Designing a nanobody against a DUF5675 domain-containing protein

The site on this DUF5675 domain-containing protein, from a Prevotellaceae bacterium, posed a problem of mixed chemistry. Its strands and loops placed charged side chains near small hydrophobic ones, so a binder had to cover greasy surface without burying a charge that had no partner. Every structure here was computed, and every binding outcome was inferred from those structures rather than measured.

Target sequence: MSTLIRLRRTAHLPGGTEGVLFFPAESGQSPMATLEPPASGAHPAIPAGEYPLRLDVVSPRFARSPRRWSAAWGARLPRLMQVPGREGILIHPGNRPADSSGCVLVGRAAGVLRLADSVDTFHRLMHVLHRLPPPLRLRVED

Starting nanobody: QVQLVESGGGLVQAEGSLRLSCLVSGDILNIFYMGWYRQAPGKQREFVARIYADGLIIYADSVRGRFTISKDNSKKTLYLQMGSLQPEDTAVYYCRLISEDDYWGQGTQVTVSS

Backbone model:
Amino acid sequence: MSTLIRLRRTAHLPGGTEGVLFFPAESGQSPMATLEPPASGAHPAIPAGEYPLRLDVVSPRFARSPRRWSAAWGARLPRLMQVPGREGILIHPGNRPADSSGCVLVGRAAGVLRLADSVDTFHRLMHVLHRLPPPLRLRVED
Amino acid sequence: QVQLVESGGGLVQAEGSLRLSCLVSGDILNIFYMGWYRQAPGKQREFVARIYADGLIIYADSVRGRFTISKDNSKKTLYLQMGSLQPEDTAVYYCRLISEDDYWGQGTQVTVSS
């Protein structure tokens, strides 16, 4: 049996995509705000669908260019697997849709297409995901 | 069964005021935000205002200073106080609730005559 995390997209705007992560009720974890790129463009938001979510894969991008927040996890960031035509789709910190090349940014809502506290929120996300029974899956819903 | 029921719409002269209400029936877990959207004839539905569970309030630029969103948790009701109404505010106004599911009301018509 897999553990399902849900990404509900709430607005598709020219500048980006707003959404929210919902965790299983038994986790006790409050929802987290998300941002993704626009539905179209060079690096659009990924297709709606359900994807395996891995926590044990080193991200080459962040291993080569570490940030303090990524190094805290050995560059093992939440990675969506089996995304059609896309590789390296992660959940990670960021404040605006332009901070994403297709990845899901996580944080606390601070405005239209704006997040705050994204690093702190990301660490809380990592702790929740590591507590949940594997395997993990992310359902992305328009 | 969760339902959102809007009320308070109607016909009003320019510069007038209206207060919209949205009654939430049923039990909802993990509310992320509640908000108001509107759709004028021939246009896409657009954001008006929203209030997050943590109390953050965001307004569309076109209504900031004229509209006030609020909620009364004891009455399970979301409000939109609309002041300084203009003909371009004419639309069907929808209540929205974001939780694990995305809930919309049926809408209430606001018509602002010149």
């Amino acid at each position: 049996m897999s553990t399902l995390i849900r990404l509900r997209r709430t607005a598709h705007l020219p500048g980006g995509t707003e959404g929210v992560l919902f965790f299983p009720a038994e986790s006790g974890q409050s929802p987290m705000a998300t941002l993704e790129p626009p539905a179209s463009g060079a690096h659009p938001a990924i297709p709606a669908g359900e994807y395996p979510l891995r926590l044990d894969v080193v991200s080459p991008r962040f291993a080569r260019s570490p940030r303090r927040w990524s190094a805290a996890w050995g560059a093992r960031l939440p990675r969506l697997m089996q995304v059609p035509g896309r590789e390296g789709i992660l959940i990670h910190p960021g404040n605006r849709p332009a901070d994403s090349s297709g990845c899901v940014l996580v944080g606390r809502a601070a405005g239209v297409l704006r997040l705050a506290d994204s690093v702190d929120t990301f660490h809380r996300l990592m702790h929740v995901l590591h507590r949940l029974p594997p395997p993990l899956r992310l359902r992305v819903e328009d | 069964q969760v339902q959102l029921v809007e009320s308070g719409g109607g016909l009003v002269q320019a510069e007038g005021s209206l207060r919209l209400s949205c009654l939430v029936s049923g039990d909802i877990l993990n509310i992320f935000y509640m908000g108001w959207y509107r759709q004028a004839p021939g246009k896409q539905r657009e954001f008006v205002a929203r209030i997050y569970a943590d109390g953050l309030i965001i307004y569309a630029d076109s209504v900031r200073g004229r509209f006030t969103i609020s909620k009364d948790n004891s009455k399970k009701t979301l409000y939109l106080q609309m002041g300084s109404l203009q003909p371009e505010d004419t639309a069907v106004y929808y209540c929205r609730l974001i939780s694990e599911d995305d809930y919309w009301g049926q809408g209430t018509q606001v018509t602002v005559s010149s």

Numbering ran sequentially along each chain, without an antibody scheme. In the starting model, the nanobody's CDR1 used N30 and F32 to cover target V20, F22, P31 and A33. In CDR2, R50 formed a salt bridge with target E18, while Y52, L56 and I58 lay along target A109 to G111. CDR3 met the strand carrying target R6, R8 and T10.

Each mutant was made from the current lead, initially this starting design, and its mutations were kept only if it was predicted to bind better. All mutations were in the nanobody.

The first mutant, F32L with E100Y, was predicted to bind far worse than the current lead. In CDR1, F32 had rested on target V20 and A33. In CDR3, E100 had made backbone hydrogen bonds to target R6 and R8, a salt bridge with R6 and a contact with F22. The mutant could not be placed reliably on the target. Leucine offered less surface than phenylalanine and tyrosine lacked the negative charge, so either could have been responsible.

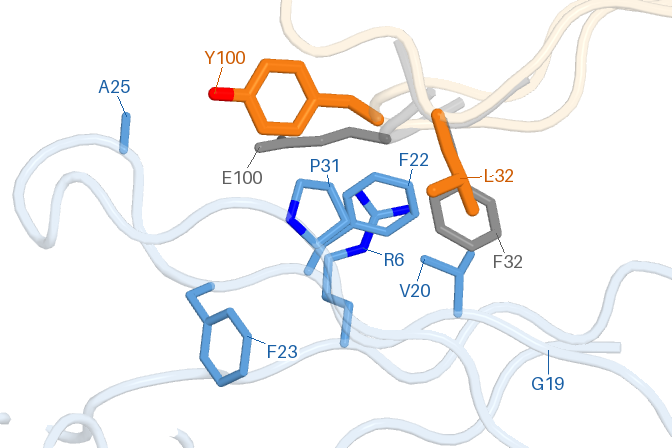
E100Y and F32L, laid onto the earlier design's pose near target R6, V20, F22 and P31, with old side chains gray, new ones orange and target residues blue. Dashes in these pictures mark polar contacts in a single prediction; the text follows the consensus of the predictions, so the two can differ.

With S99E and D102E, both in CDR3, predicted binding was sharply reduced. S99 had only grazed target R8 and F22, and D102 had leaned against R8. Extra negative charge might seem suited to an arginine, but no dependable binding arrangement emerged. The longer glutamates may not have fitted there.

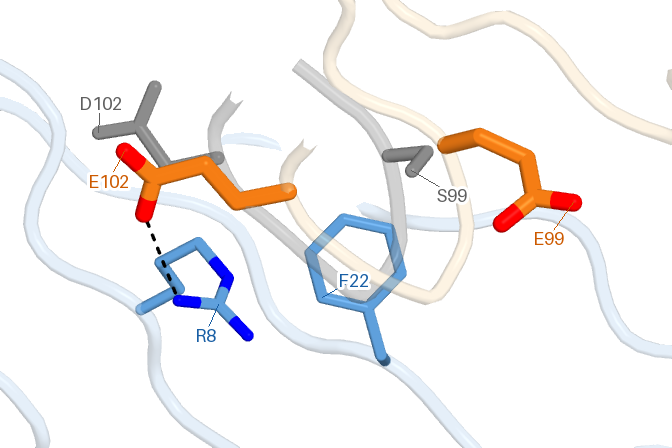
S99E and D102E beside target R8 and F22.

The CDR3 pair I98Y and E100L scored far below the current lead in the predictions. I98 had sat against target T10, and the model could no longer settle on a complex. Leucine could not reproduce the salt bridge from E100 to target R6, and tyrosine may have been a poor shape for the space beside T10.

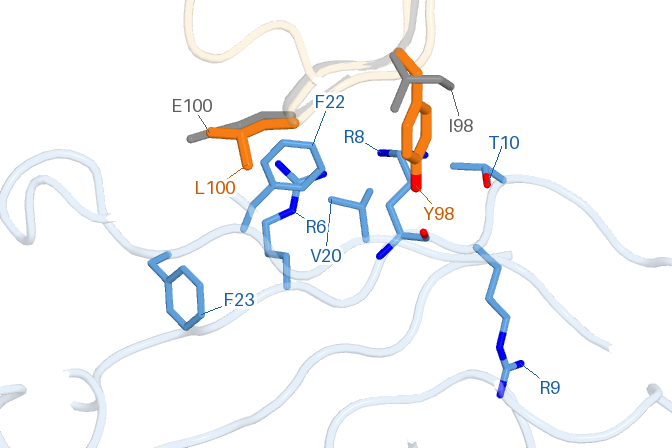
E100L and I98Y, laid onto the earlier design's pose near target R6, R8, T10 and F22.

Combining Y52F in CDR2 with S99T in CDR3 was expected to hurt binding badly. Y52 had covered target A109, while S99 lay at the edge of the interface. The mutations merely removed a hydroxyl and added a methyl group, yet the mutant's position became uncertain. The old contacts did not explain so large an effect.

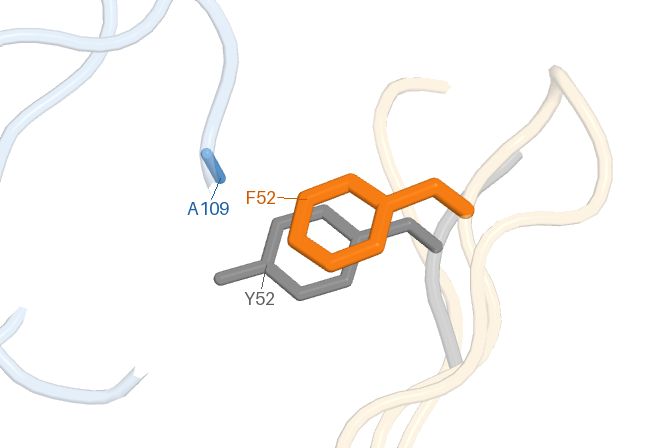
Y52F beside target A109.

L56P in CDR2 and D101Y in CDR3 gave a mutant predicted to bind much more weakly. L56 had covered target A109 and A110, whereas proline only brushed R108. D101 had been in slight contact with target R6 and R8, and tyrosine skimmed R8 alone. Framework residue F47 gained a contact with target V112. The lost hydrophobic cover, proline's constraint on the backbone and the removal of an acid near arginines were all plausible costs.

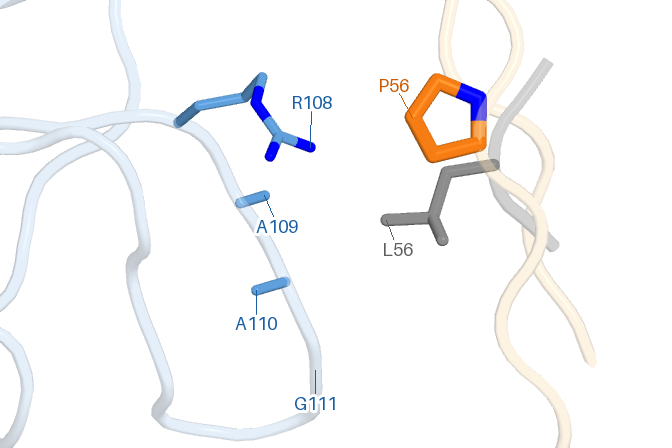
L56P near target R108, A109, A110 and G111.

Predicted binding was greatly reduced for the CDR1 pair N30M and F32L. N30 had lain against target F22 and P31, a hydrophobic surface that might have suited methionine, but no trustworthy complex resulted. F32L had now appeared in two such mutants, which cast suspicion on it without isolating it.

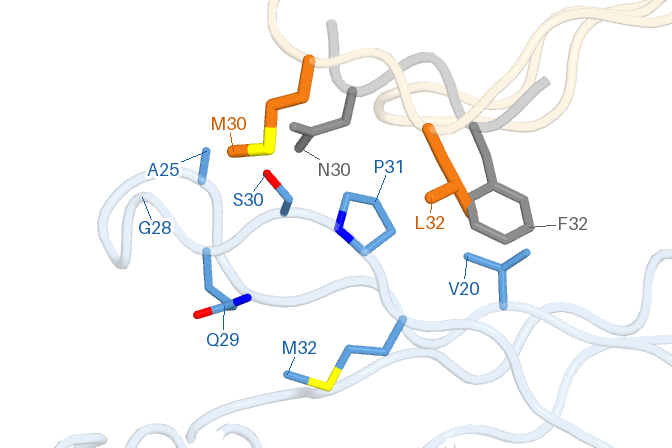
F32L and N30M near target V20, S30, P31 and M32.

The mutant carrying F32V in CDR1 and I58N in CDR2 was predicted to bind far worse. Valine kept target V20 and reached F22 and P31, but gave up A33. Asparagine touched target G111 as isoleucine had, and D101 gained a salt bridge with target R8. The contacts alone did not account for the drop, although a small branched side chain may have filled the space less well than a flat ring.

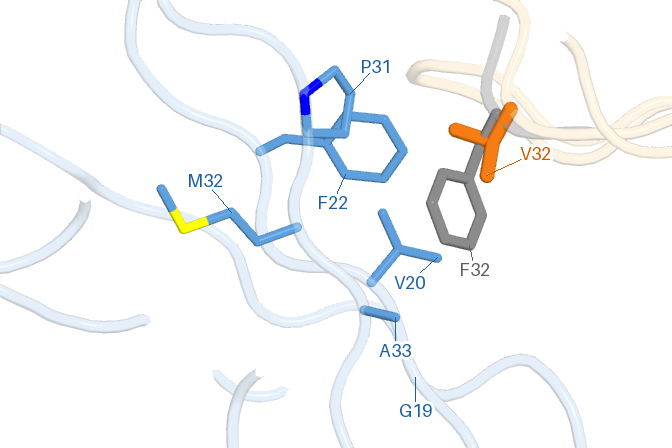
F32V among target V20, F22, P31 and A33.

F32M in CDR1 with Y52L in CDR2 also scored well below the current lead in the predictions, by a large margin. The nanobody shifted on the target. Methionine traded target V20 and A33 for P31, while leucine stayed on A109. Binder N30 lost target P31, and L56 lost A109 and A110. Binder Y33 now pressed on target T10, Y37 hydrogen-bonded to the T10 backbone and F47 met target A11. The two rings may have helped to hold the original orientation.

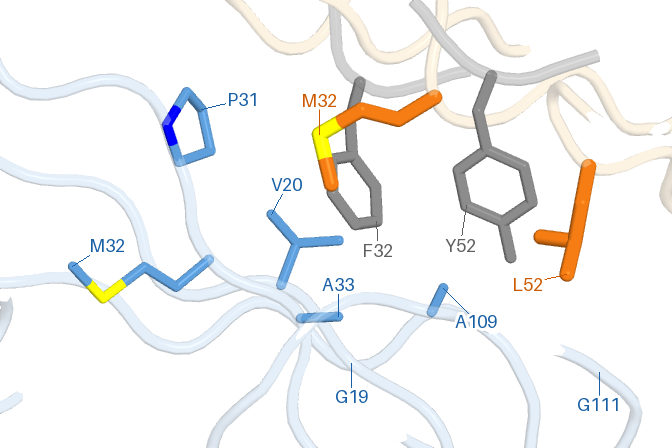
F32M and Y52L near target V20, P31, A33 and A109.

For F32W in CDR1 and R96S in CDR3, the prediction was much weaker binding. Tryptophan retained target V20 and A33 and added P31 and M32. Serine, however, lost the hydrogen bond from R96 to the target T10 backbone, and binder I98 left T10 too. S99 gained a backbone hydrogen bond to target R8, and D102 a salt bridge with it. These gains did not compensate, perhaps because arginine's long reach had secured CDR3 at T10.

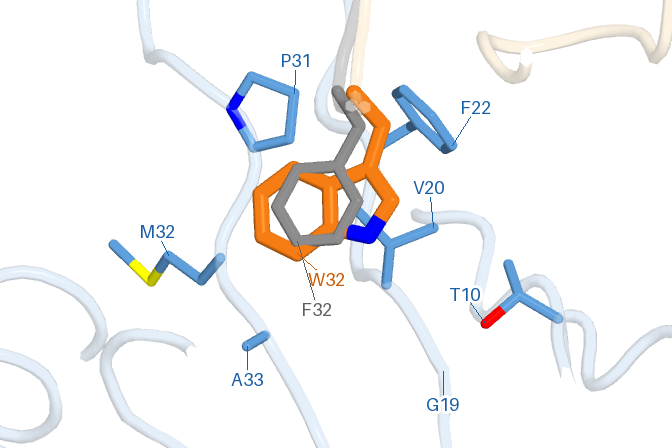
F32W among target V20, P31, M32 and A33.

Together, F32Y in CDR1 and S99I in CDR3 were expected to hurt binding severely. The model gave no credible placement from which to read new contacts. Tyrosine may have pushed a hydroxyl into the hydrophobic patch at target V20 and A33, or isoleucine may have crowded R8 and F22, which serine had scarcely met.

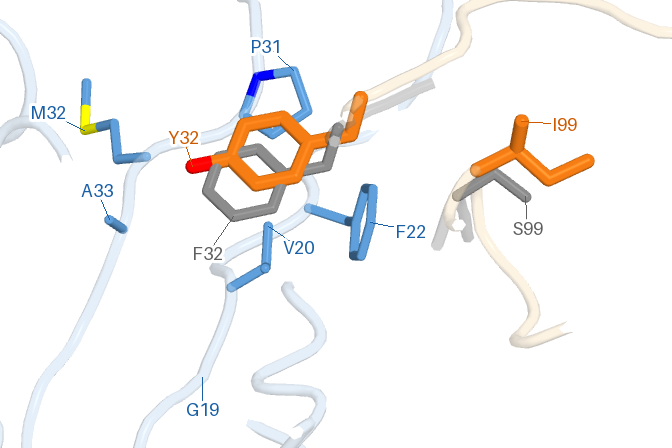
F32Y and S99I near target V20, F22, P31 and A33.

With I98T and E100T in CDR3, predicted binding was again greatly reduced, and the complex was poorly defined. Threonine kept isoleucine's branching but brought less hydrophobic surface to target T10, and at position 100 it had no charge for target R6. Aromatic, aliphatic and polar replacements of E100 had now all fared badly, consistent with a need for its acid, though none was tested alone.

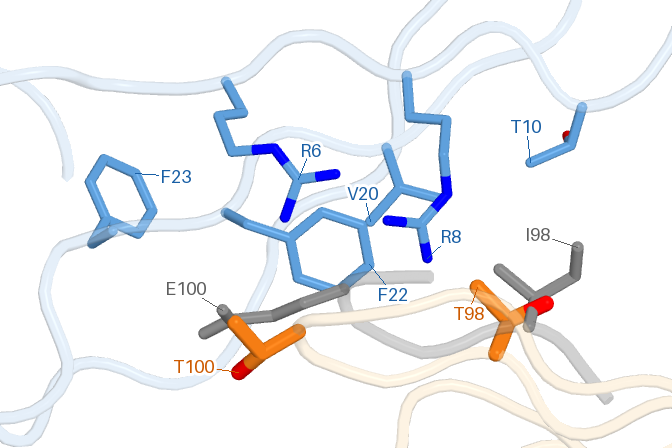
E100T and I98T near target R6, R8, T10 and F22.

Y52M in CDR2 paired with I98L in CDR3 was predicted to bind far more weakly. Both side chains could in principle still cover target A109 and T10, yet the model found no convincing fit. Shape, as well as hydrophobicity, probably mattered at one or both positions.

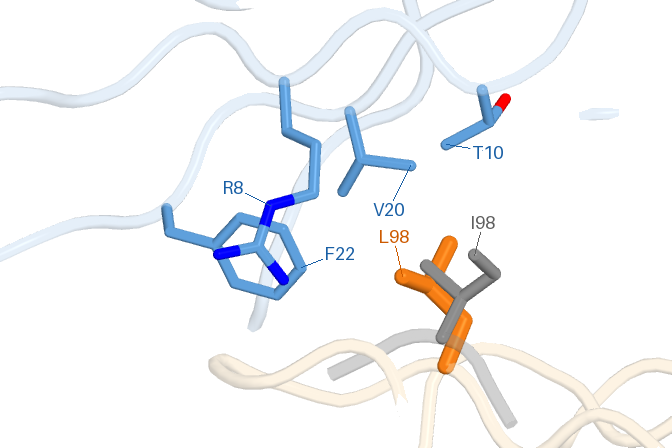
I98L near target R8, T10, V20 and F22.

F32W in CDR1 with Y52W in CDR2 scored far below the current lead in the predictions. The larger rings replaced those on target V20, A33 and A109, and the binding mode became unclear. Tryptophan had fitted at position 32 in an earlier model, so simple crowding there was an incomplete explanation.

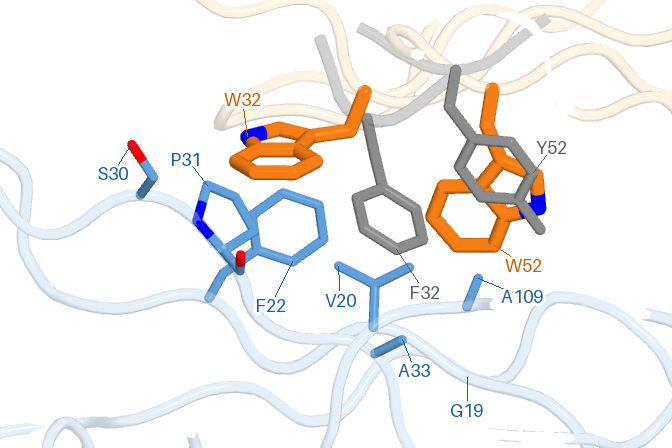
F32W and Y52W near target V20, P31, A33 and A109.

The combination of Y33G in CDR1 and Y52N in CDR2 was predicted to bind much worse. Y33 had only grazed target T10, and Y52 had covered A109. No reliable pose remained without the two rings. Glycine may have loosened CDR1, while asparagine offered little hydrophobic surface to the alanine.

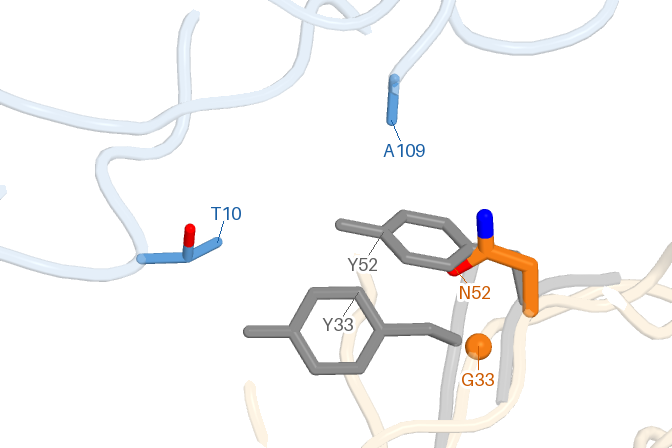
Y52N and Y33G, laid onto the earlier design's pose near target T10 and A109.

With Y33F in CDR1 and I58N in CDR2, predicted binding was improved, and this mutant became the current lead. Phenylalanine settled against target T10, which tyrosine had hardly reached, perhaps because the ring no longer had a hydroxyl to accommodate. Asparagine kept the contact with target G111, and D101 gained a salt bridge with target R6. Neither mutation could claim the credit alone, but I58N was evidently tolerable here, making F32V the likelier liability in their earlier pairing.

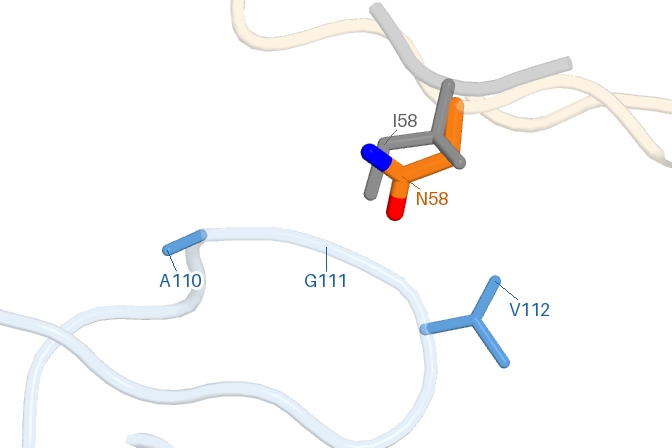
I58N beside target A110, G111 and V112.

D54S and N58D, both in CDR2, were predicted to bind more tightly still and were carried into the current lead. D54 had just brushed target R108, and serine made no persistent contact. At position 58, aspartate kept target G111 and added V112. The pair moved a negative charge without changing the total. A closer fit at 58 or the removal of a poorly used acid at 54 could have helped, but no new salt bridge explained the gain.

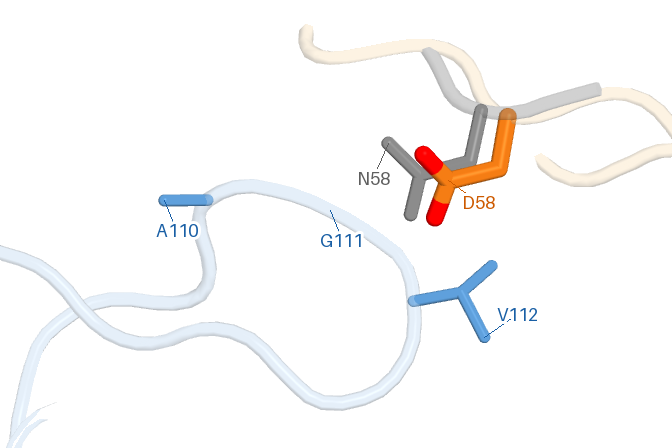
N58D beside target A110, G111 and V112.

The mutant with D58S in CDR2 and D101K in CDR3 was predicted to bind worse, and both mutations were dropped. Serine lost target V112 and only skimmed G111. Lysine lost the salt bridge to target R6 and just grazed R8, and neighboring E100 lost its bridge to R6 as well. A positive charge beside the arginines probably disturbed this pairing, although the shorter side chain at 58 may have contributed.

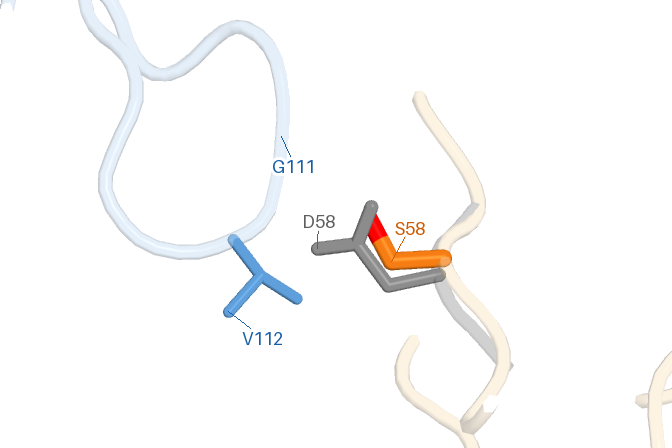
D58S beside target G111 and V112.

The best design overall therefore carried Y33F, D54S and I58D. It was predicted to bind far better than the starting nanobody, with a confidently modelled interface.

Final nanobody: QVQLVESGGGLVQAEGSLRLSCLVSGDILNIFFMGWYRQAPGKQREFVARIYASGLIDYADSVRGRFTISKDNSKKTLYLQMGSLQPEDTAVYYCRLISEDDYWGQGTQVTVSS

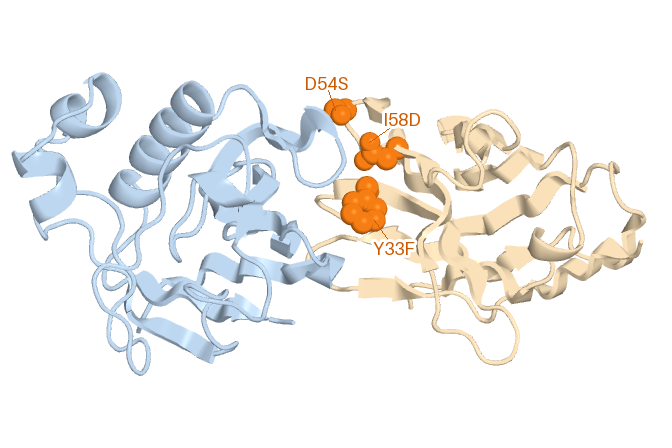
The whole final complex, with the target pale blue, the binder pale orange and side chains that differ from the start as orange spheres.

Because mutations came in pairs, the preferences at single positions remained inferences. The predictions favored acidic side chains facing the target's arginines, with binder E100 and D101 bridging to R6 and D102 against R8. They favored F33 and I98 against target T10, with R96 reaching its backbone. On the hydrophobic patches, they favored phenylalanine at binder position 32 over target V20, P31 and A33, and Y52 and L56 over target A109 and A110. A short aspartate at binder position 58 suited target G111 and V112, with serine at 54. Binder N30 on target F22 and P31, and R50 paired with target E18, were retained, though R50 was never varied.

The predictions argued against replacing F32 or Y52, even with similar residues, and against altering I98, enlarging S99, shortening R96 or putting proline at 56. They also disfavored removing the CDR3 acids or placing a positive charge among them, opposite the target's arginines.